The surface that this nanobody covers on the regulatory protein RecX, from Betaproteobacteria, is made of helices and their adjoining loops. It mixes positively charged arginines and lysines with aromatic and aliphatic side chains.

The target sequence is: MNNSKPINLYAKALDFLSRRDYSFRELFTKLQKYSEDIEAIKVVLEEMVTKKFLNEERYIENYINAKSQKFGAQRIKYQLMNKVADQELINNIYRQANIDEFATAKSIWLRKFHGKQPETAKEKAQQIRFMVARGFSLDTVLDVIKIAIDDNVD

The starting nanobody, 120 residues long, is: DVQLVESGGGLVQPGGSLRLSCAASGDISGITLMGWYRQAPGKQRELVATITDFGTINYADSVKGRFTISRDNAKNTVYLQMNSLRPEDTAVYYCNAYREISEDDTYDYWGQGTLVTVSS

Co-folded model of the target and the binder:
């Protein structure tokens, strides 16, 4: 009796995709745990794309929707570039989502800092570091804080 | 805990160049932002440049076009290339590392500072 069955990569790919969306890169990595045959994995994944079971546009859209209340564009796009090779596709879908970065940044700032305007340069710098680390541009962060830049930086 | 070691400061004539470096060591996981700040005598510490672990760079308006920040993630080191230096760039330059373990668990770490003097 054979101790192992041949691995059916097609069936494994379908099983993963039945549970959630994946990027091509993510699912490729998952299937490598079952086979060293890189070309067989690629053939299976290309078929999943052709049948629209693997759909990177849908993957990117869902990723953006899940993250857009917590992070700014720069961080979301970067994290997506680790998962999806097509950077142009990421940029196009992000633009189409029409996320209001200022509104998101304001919401996060209000939750974290409770609307407290910074009273010192040290406090301002701390708030800026928090917000920039979440992927918001400096210009957006300064607009949210409503503090002119000119007294300590210019 | 995170330790920051700065180097590269010194005396330089107006128009000259210097390159600062800052190496981070210790509990460096979760450092999402590094940057440079400076403090001139009698002034408050001010932002110069920042760089995120995802590559986003910000500069103060006063240094745009003259200073370049870069980061070597493999060495956990951030650099500041300062060109076309002016007497008003004279300050102690501090490296900052911003570490986020969670949204409510964030830390700032600072180096000892390195003096940059643009001579007159």
């Amino acid at each position: 009796m054979n101790n192992s069955k041949p691995i059916n990569l097609y069936a494994k790919a379908l099983d993963f995709l039945s549970r959630r969306d994946y990027s091509f890169r993510e699912l490729f990595t998952k299937l490598q745990k079952y086979s060293e045959d890189i070309e067989a994995i690629k053939v299976v994944l290309e078929e999943m794309v052709t049948k629209k079971f693997l759909n990177e546009e849908r993957y990117i859209e869902n990723y953006i929707n899940a993250k857009s209340q917590k992070f700014g564009a720069q961080r979301i796009k970067y994290q997506l570039m680790n998962k999806v090779a097509d950077q142009e596709l990421i940029n196009n879908i992000y633009r189409q989502a029409n996320i209001d970065e200022f509104a998101t940044a304001k919401s996060i700032w209000l939750r974290k800092f409770h609307g407290k305007q910074p009273e010192t340069a040290k406090e301002k710098a701390q708030q800026i570091r928090f917000m920039v680390a979440r992927g918001f541009s400096l210009d957006t962060v300064l607009d949210v804080i409503k503090i002119a830049i000119d007294d300590n930086v210019d | 805990d995170v330790q920051l070691v700065e180097s590269g400061g010194g005396l330089v004539q107006p128009g000259g160049s210097l390159r600062l470096s800052c190496a981070a060591s210790g509990d460096i996981s979760g450092i999402t932002l590094m940057g440079w700040y400076r403090q001139a005598p009698g002034k408050q510490r001010e932002l110069v440049a920042t760089i995120t672990d995802f590559g986003t760079i910000n500069y103060a308006d006063s240094v745009k076009g003259r200073f370049t920040i870069s980061r070597d993630n493999a060495k956990n080191t951030v650099y500041l290339q300062m060109n076309s230096l002016r007497p008003e760039d004279t300050a102690v330059y501090y490296c900052n590392a911003y570490r986020e373990i969670s949204e409510d668990d964030t830390y700032d770490y600072w180096g000892q500072g390195t003096l940059v003097t643009v001579s007159s």

Residues are numbered sequentially along each chain, not by an antibody scheme. However plausible they look, all structures and binding effects here are computed, not measured. Each trial makes one or two replacements in the parent, the best binder so far.

Trial 1 makes the replacement T32V in CDR1, the first binding loop, where threonine only grazes target A133. In a word, the prediction is better. Valine now rests against A133, probably because a methyl suits that nonpolar neighbor more than a hydroxyl does. T32V is carried forward.

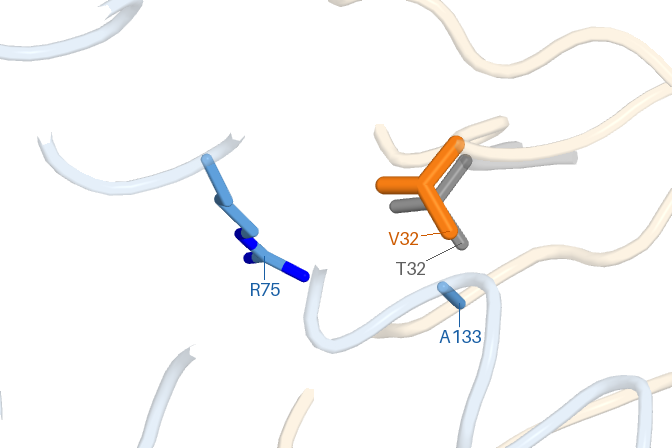
T32V near target R75 and A133, with the old side chain gray, the new one orange and target residues blue. Each close-up shows one of several predicted models, with close polar atoms joined by dashes; the text counts only contacts that most of the models share.

Trial 2 pairs D53E in CDR2 with D108G in CDR3. Binder D53 brushes target Y78, while binder D108 lies against target R129 and forms a salt bridge with it. The pair seems inconsequential for predicted binding, so the parent stays. The binder docks differently, with E53 pairing with target K70 and G108 making a backbone-to-backbone hydrogen bond with target D21. Similar outcomes can therefore hide different interfaces.

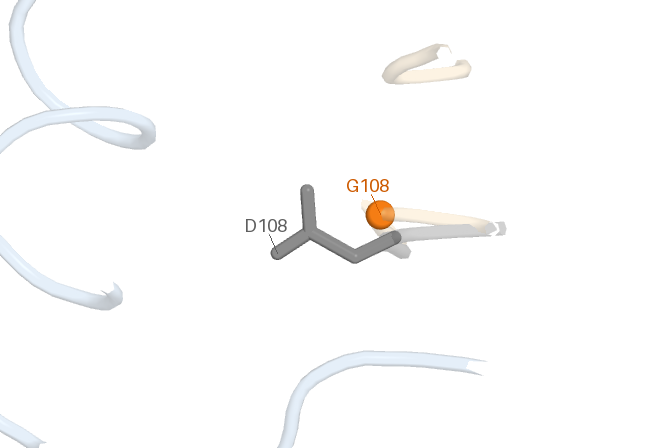
D108G, with the old binder laid onto the new pose and no target residue close enough to draw.

Trial 3 tries E103W in CDR3. On the target, the glutamate pairs with R111, touches F130 and R134, and has a backbone hydrogen bond to K112. The model estimates that E103W boosts binding. Tryptophan gives up the salt bridge but keeps the hydrogen bond and lies against target I108, R111, K112, F130 and R134. Arginine and lysine have long hydrocarbon stems, which may explain why this charged patch welcomes a broad ring. E103W is kept.

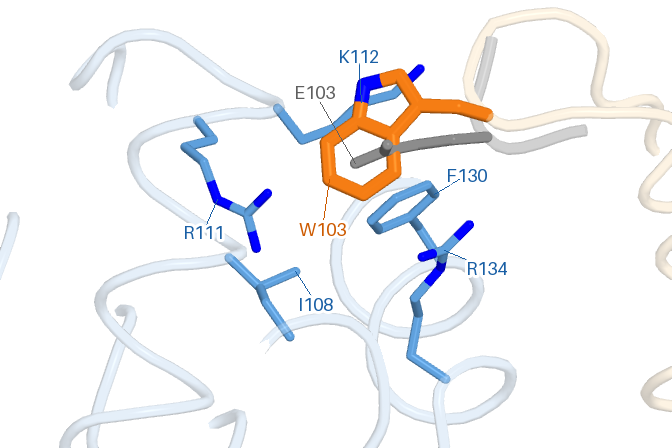
E103W among target I108, R111, K112, F130 and R134.

Trial 4 combines L33A in CDR1 with D104L in CDR3. The old leucine leans on target R129, and the aspartate forms a salt bridge with target K112. With these replacements, the binder is predicted to rank far below the parent. No reliable docking emerges, so there are no new contacts to read. Lost packing, lost charge or both may be responsible.

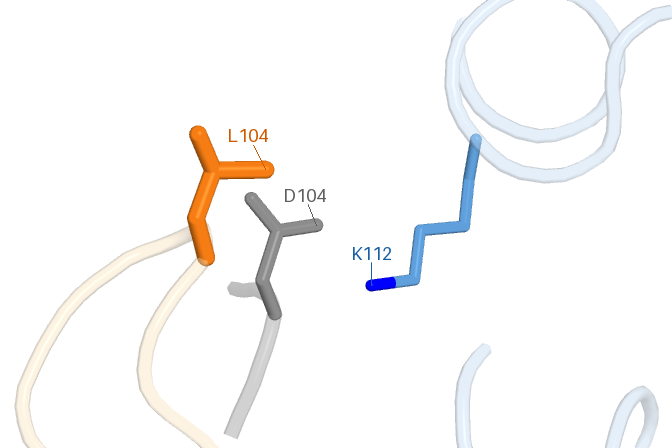
D104L beside target K112.

Trial 5 joins D104L to N96D, also in CDR3. Binder N96 just reaches target R129, and binder D104 pairs with target K112. Carrying both, the binder is impaired in modelled binding. D96 gains a salt bridge to R129, while L104 finds no steady partner. Binder Y37, L47 and W110 gain packing, but Y37 loses its hydrogen bond to R129. The gains apparently fail to cover the losses, though neither replacement can be blamed alone.

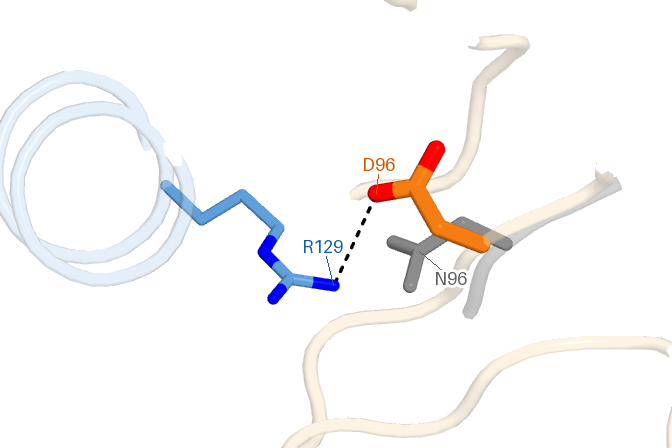
N96D beside target R129.

Trial 6 makes F54L in CDR2, where phenylalanine nestles among target Q74, R75, Y78, A133 and G135. Summed up briefly, the prediction is far worse. Of that packing, leucine retains only R75 and Y78, adding a backbone hydrogen bond to the latter. Elsewhere, binder V32 leaves target A133, binder E100 loses its salt bridge to target R75, and binder D61 approaches the like-charged target D139. The ring probably helps seat the surrounding interface.

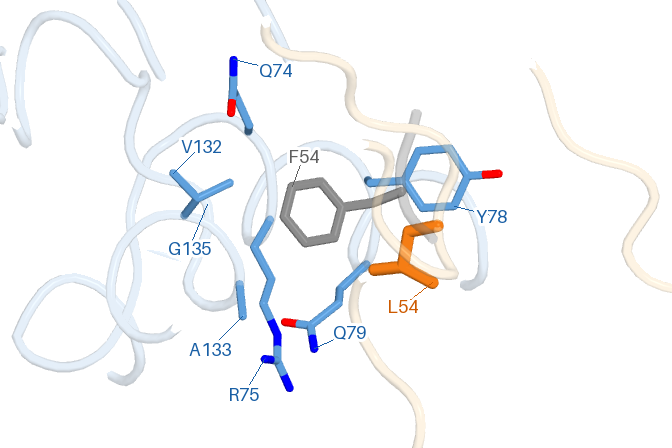
F54L among target Q74, R75, Y78, Q79, V132, A133 and G135.

Trial 7, D104E, lengthens the acid that pairs with target K112. Placed in the parent, it seems to make little difference to computed binding and is not kept. Glutamate barely reaches K112, suggesting that this particular salt bridge is dispensable, at least while the negative charge remains.

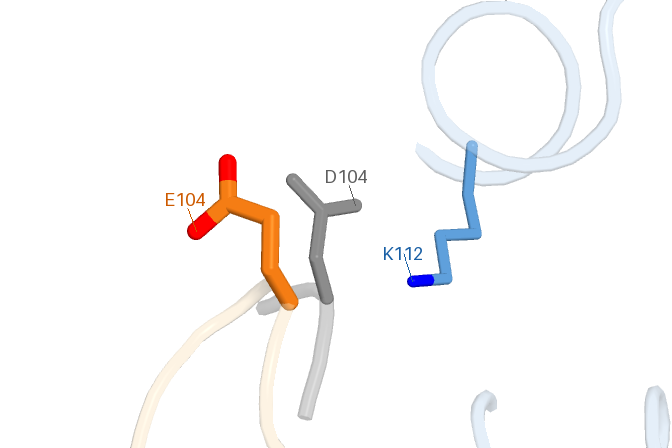
D104E beside target K112.

Trial 8 makes T52R in CDR2, where threonine lightly touches target V132. The model estimates that binding is greatly diminished, and it cannot place the variant with confidence. A long, positive side chain plausibly fits poorly so near target R75 and R134.

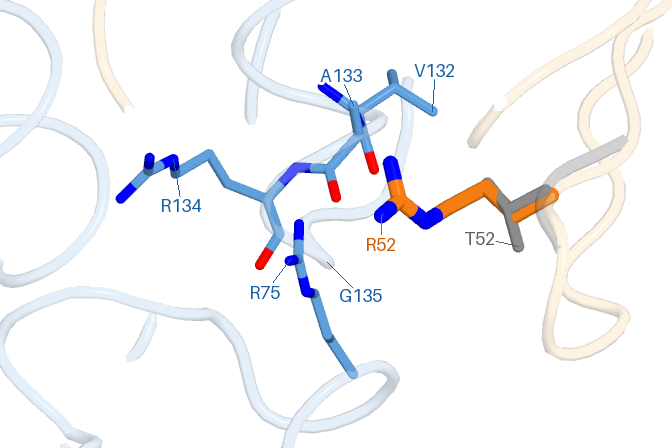
T52R laid onto the earlier design's pose, near target R75, V132, A133, R134 and G135.

Trial 9, F54I, returns to the ring lying among target Q74, R75, Y78, A133 and G135. With isoleucine, the binder is expected to rank below the parent. The new residue holds Q74, R75 and Y78 but misses A133 and G135, and binder V32 and E100 again lose their respective contacts with A133 and R75. Neither branched side chain seems able to span this site as the flat ring does.

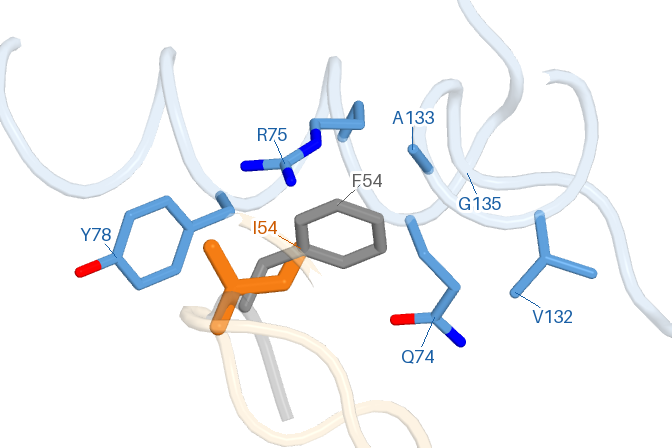
F54I among target Q74, R75, Y78, V132, A133 and G135.

Trial 10 combines W103V and D108E. The tryptophan covers the target patch around I108 and F130, and the aspartate pairs with target R129. Carrying these, the binder is predicted to be weaker than the parent. E108 preserves the salt bridge, whereas V103 trades the patch for contact with target F71 and a backbone hydrogen bond to target R134. Binder D104 also parts from target K112. Lost aromatic surface is the likelier cause, although it is not isolated.

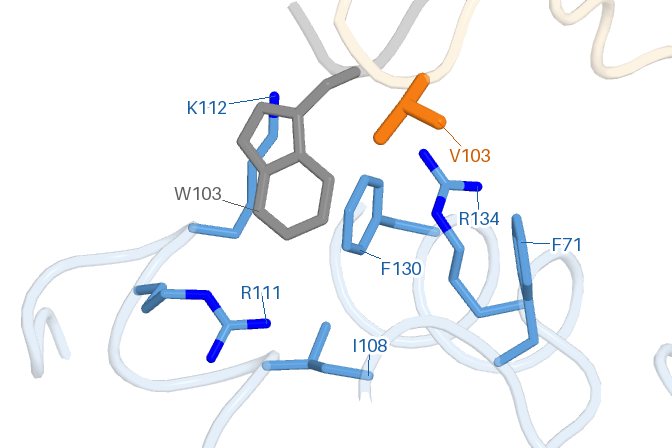
W103V among target F71, I108, R111, K112, F130 and R134.

Trial 11 makes N58Y in CDR2 and Y98Q in CDR3. The asparagine touches target L138 and hydrogen-bonds to its backbone, while the old tyrosine rests on target R129, F130 and A133. The computed verdict, in a word, is better. The binder shifts so that Y58 lies against target I128 and L138, and Q98 only skims the surface. Its framework residues Y37 and L47 gain packing, while its W103 and D104 let go of target K112. New nonpolar contact may outweigh these losses, but the credit belongs to the pair, and both are kept.

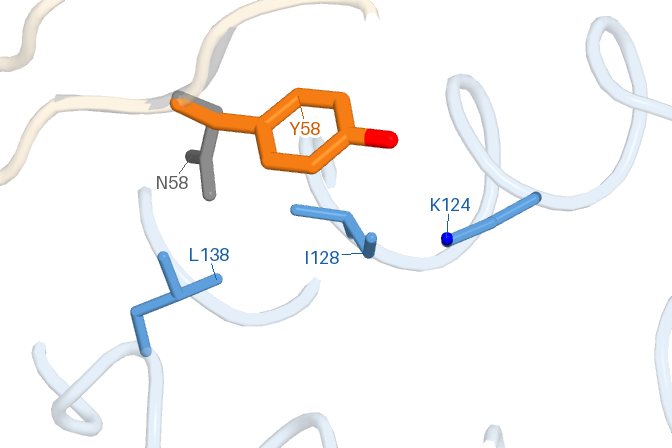
N58Y near target K124, I128 and L138, with the old binder laid onto the new pose.

Trial 12 introduces T56H in CDR2 and N96H in CDR3. The threonine hydrogen-bonds to target Q74 and touches target V132, and the asparagine now hydrogen-bonds to target R129. The pair seems highly unfavorable to predicted binding. No dependable complex results, so we can only suspect that bulkier rings cannot reproduce these short polar contacts.

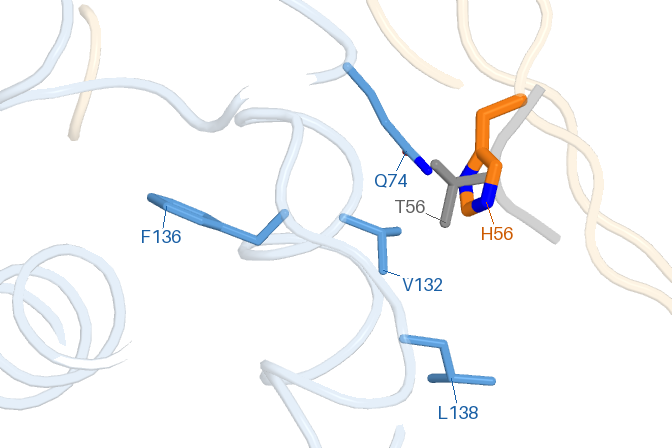
T56H near target Q74, V132, F136 and L138.

Trial 13 pairs D53Q with W103Y. The aspartate grazes target Y78, while the tryptophan now contacts target R111 and F130, with a backbone hydrogen bond to R134. The model estimates that the pair strengthens binding. Q53 settles against Y78. Y103 keeps the hydrogen bond, adds another to the backbone of target K70, and lies among target K70, F71, I108, F130 and R134. Binder D104 gains a salt bridge to target R111, though binder L47 leaves target R129. Tyrosine may help by combining a ring with a hydroxyl, but Q53 could contribute too. Both enter the parent.

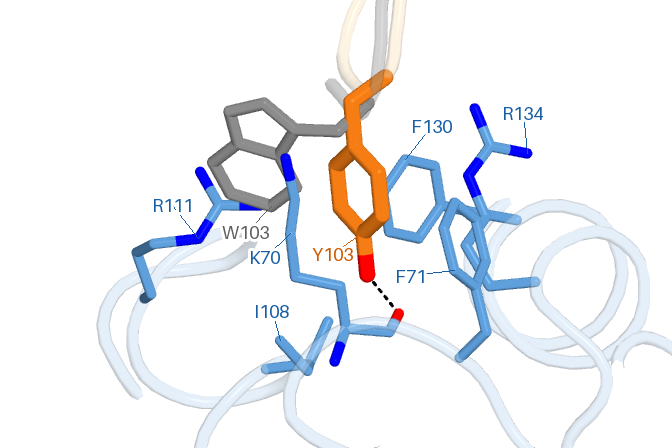
W103Y among target K70, F71, I108, R111, F130 and R134.

Trial 14 changes two CDR2 neighbors, T52M and Q53V, whose old side chains rest on target V132 and Y78 respectively. With them, the binder ranks below the parent in the prediction. Methionine reaches target A133 as well as V132, but binder L33 loses A133, and valine scarcely meets Y78. Together with T52R, this hints that long side chains fit poorly at position 52, although the loss at 53 may also matter.

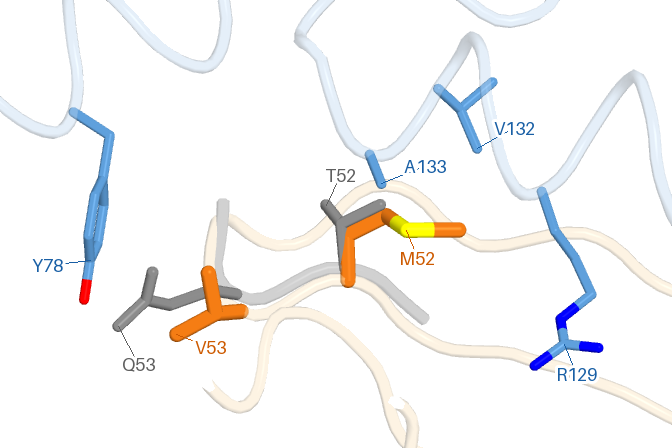
T52M and Q53V near target Y78, R129, V132 and A133.

Trial 15, V32I, enlarges the valine sitting against target A133. Carrying it, the binder is essentially unchanged in expected binding, and the parent stays. Isoleucine makes the same contact, so its extra carbon apparently adds little.

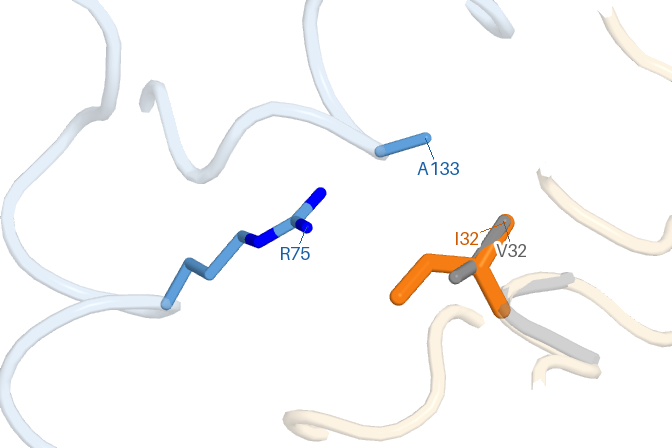
V32I near target R75 and A133.

Trial 16 makes S102D and D104T in CDR3. The serine brushes target R134, and the old aspartate forms salt bridges with target R111 and K112, plus a backbone hydrogen bond to K112. One word sums up the prediction: worse. D102 still only brushes R134, and T104 retains just the hydrogen bond. Between them, binder Y103 loses its hydrogen bond to target K70 and its packing against target I108 and F130. These neighbors may help position the tyrosine.

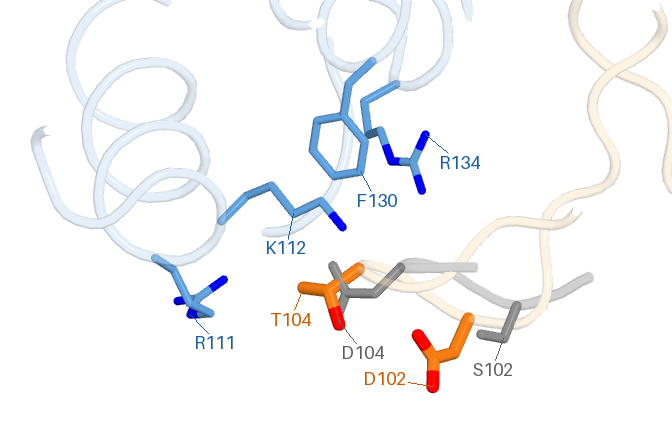
D104T and S102D near target R111, K112, F130 and R134.

Trial 17 combines F54M and D108F, replacing the ring beside target R75, Y78 and A133 and the acid paired with target R129. In the parent, they seem severely unfavorable to modelled binding. No trustworthy docking is found. Removing the ring and a salt bridge together is a plausible cause, but their shares cannot be separated.

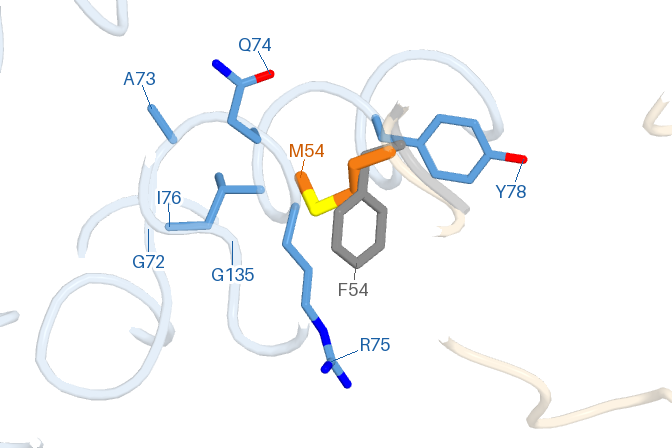
F54M laid onto the earlier design's pose, near target residues including Q74, R75, Y78 and G135.

Trial 18 makes Y103D, where tyrosine contacts target K70, F71, I108, F130 and R134. The model estimates that this diminishes binding. Aspartate forms a salt bridge with K70 and keeps the backbone hydrogen bond to R134, but the packing disappears, and binder D104 loses its bridge to target R111. As with the original glutamate, complementary charge seems worth less here than an aromatic ring.

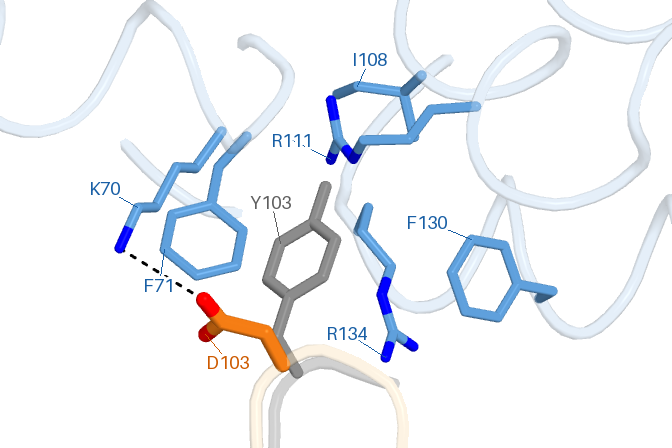
Y103D among target K70, F71, I108, R111, F130 and R134.

The best design overall comes from trial 13 and carries T32V, D53Q, N58Y, Y98Q and E103Y relative to the start. It is predicted to bind far better than the starting nanobody, and its interface is modelled with confidence.

Its sequence is: DVQLVESGGGLVQPGGSLRLSCAASGDISGIVLMGWYRQAPGKQRELVATITQFGTIYYADSVKGRFTISRDNAKNTVYLQMNSLRPEDTAVYYCNAQREISYDDTYDYWGQGTLVTVSS

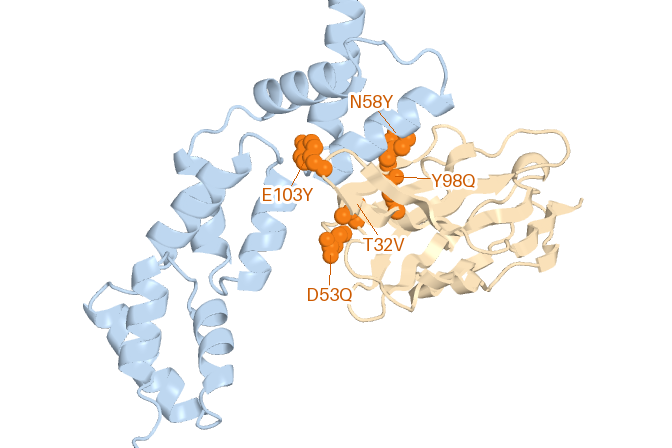
The whole final complex, with the target pale blue, the binder pale orange and side chains that differ from the start as orange spheres.

Against this target, the predictions favor aromatic rings at two binder positions above all: phenylalanine at 54, reaching from target Q74, R75 and Y78 across to A133 and G135, and tyrosine or tryptophan at 103, near target F130. Valine or isoleucine at binder position 32 suits target A133. Binder Y58 against target I128 and L138, and binder Q53 against target Y78, also belong to the favored design, although each arrives with a second replacement.

Around this packing, the favored binder meets the target's positive charges with acids: E100 pairs with target R75 and R134, D104 with target R111 and K112, and D108 with target R129. Binder L33, Y37 and N96 also gather around R129, while compact threonines at 52 and 56 rest on target V132. The predictions argue against aliphatic replacements at 54, an acid at 103 and arginine at 52. On the weaker evidence of paired replacements, they also discourage shrinking 33, enlarging 56 or 96, and removing the charge at 104. Even on so positive a surface, they do not favor giving up a well-seated ring for a salt bridge.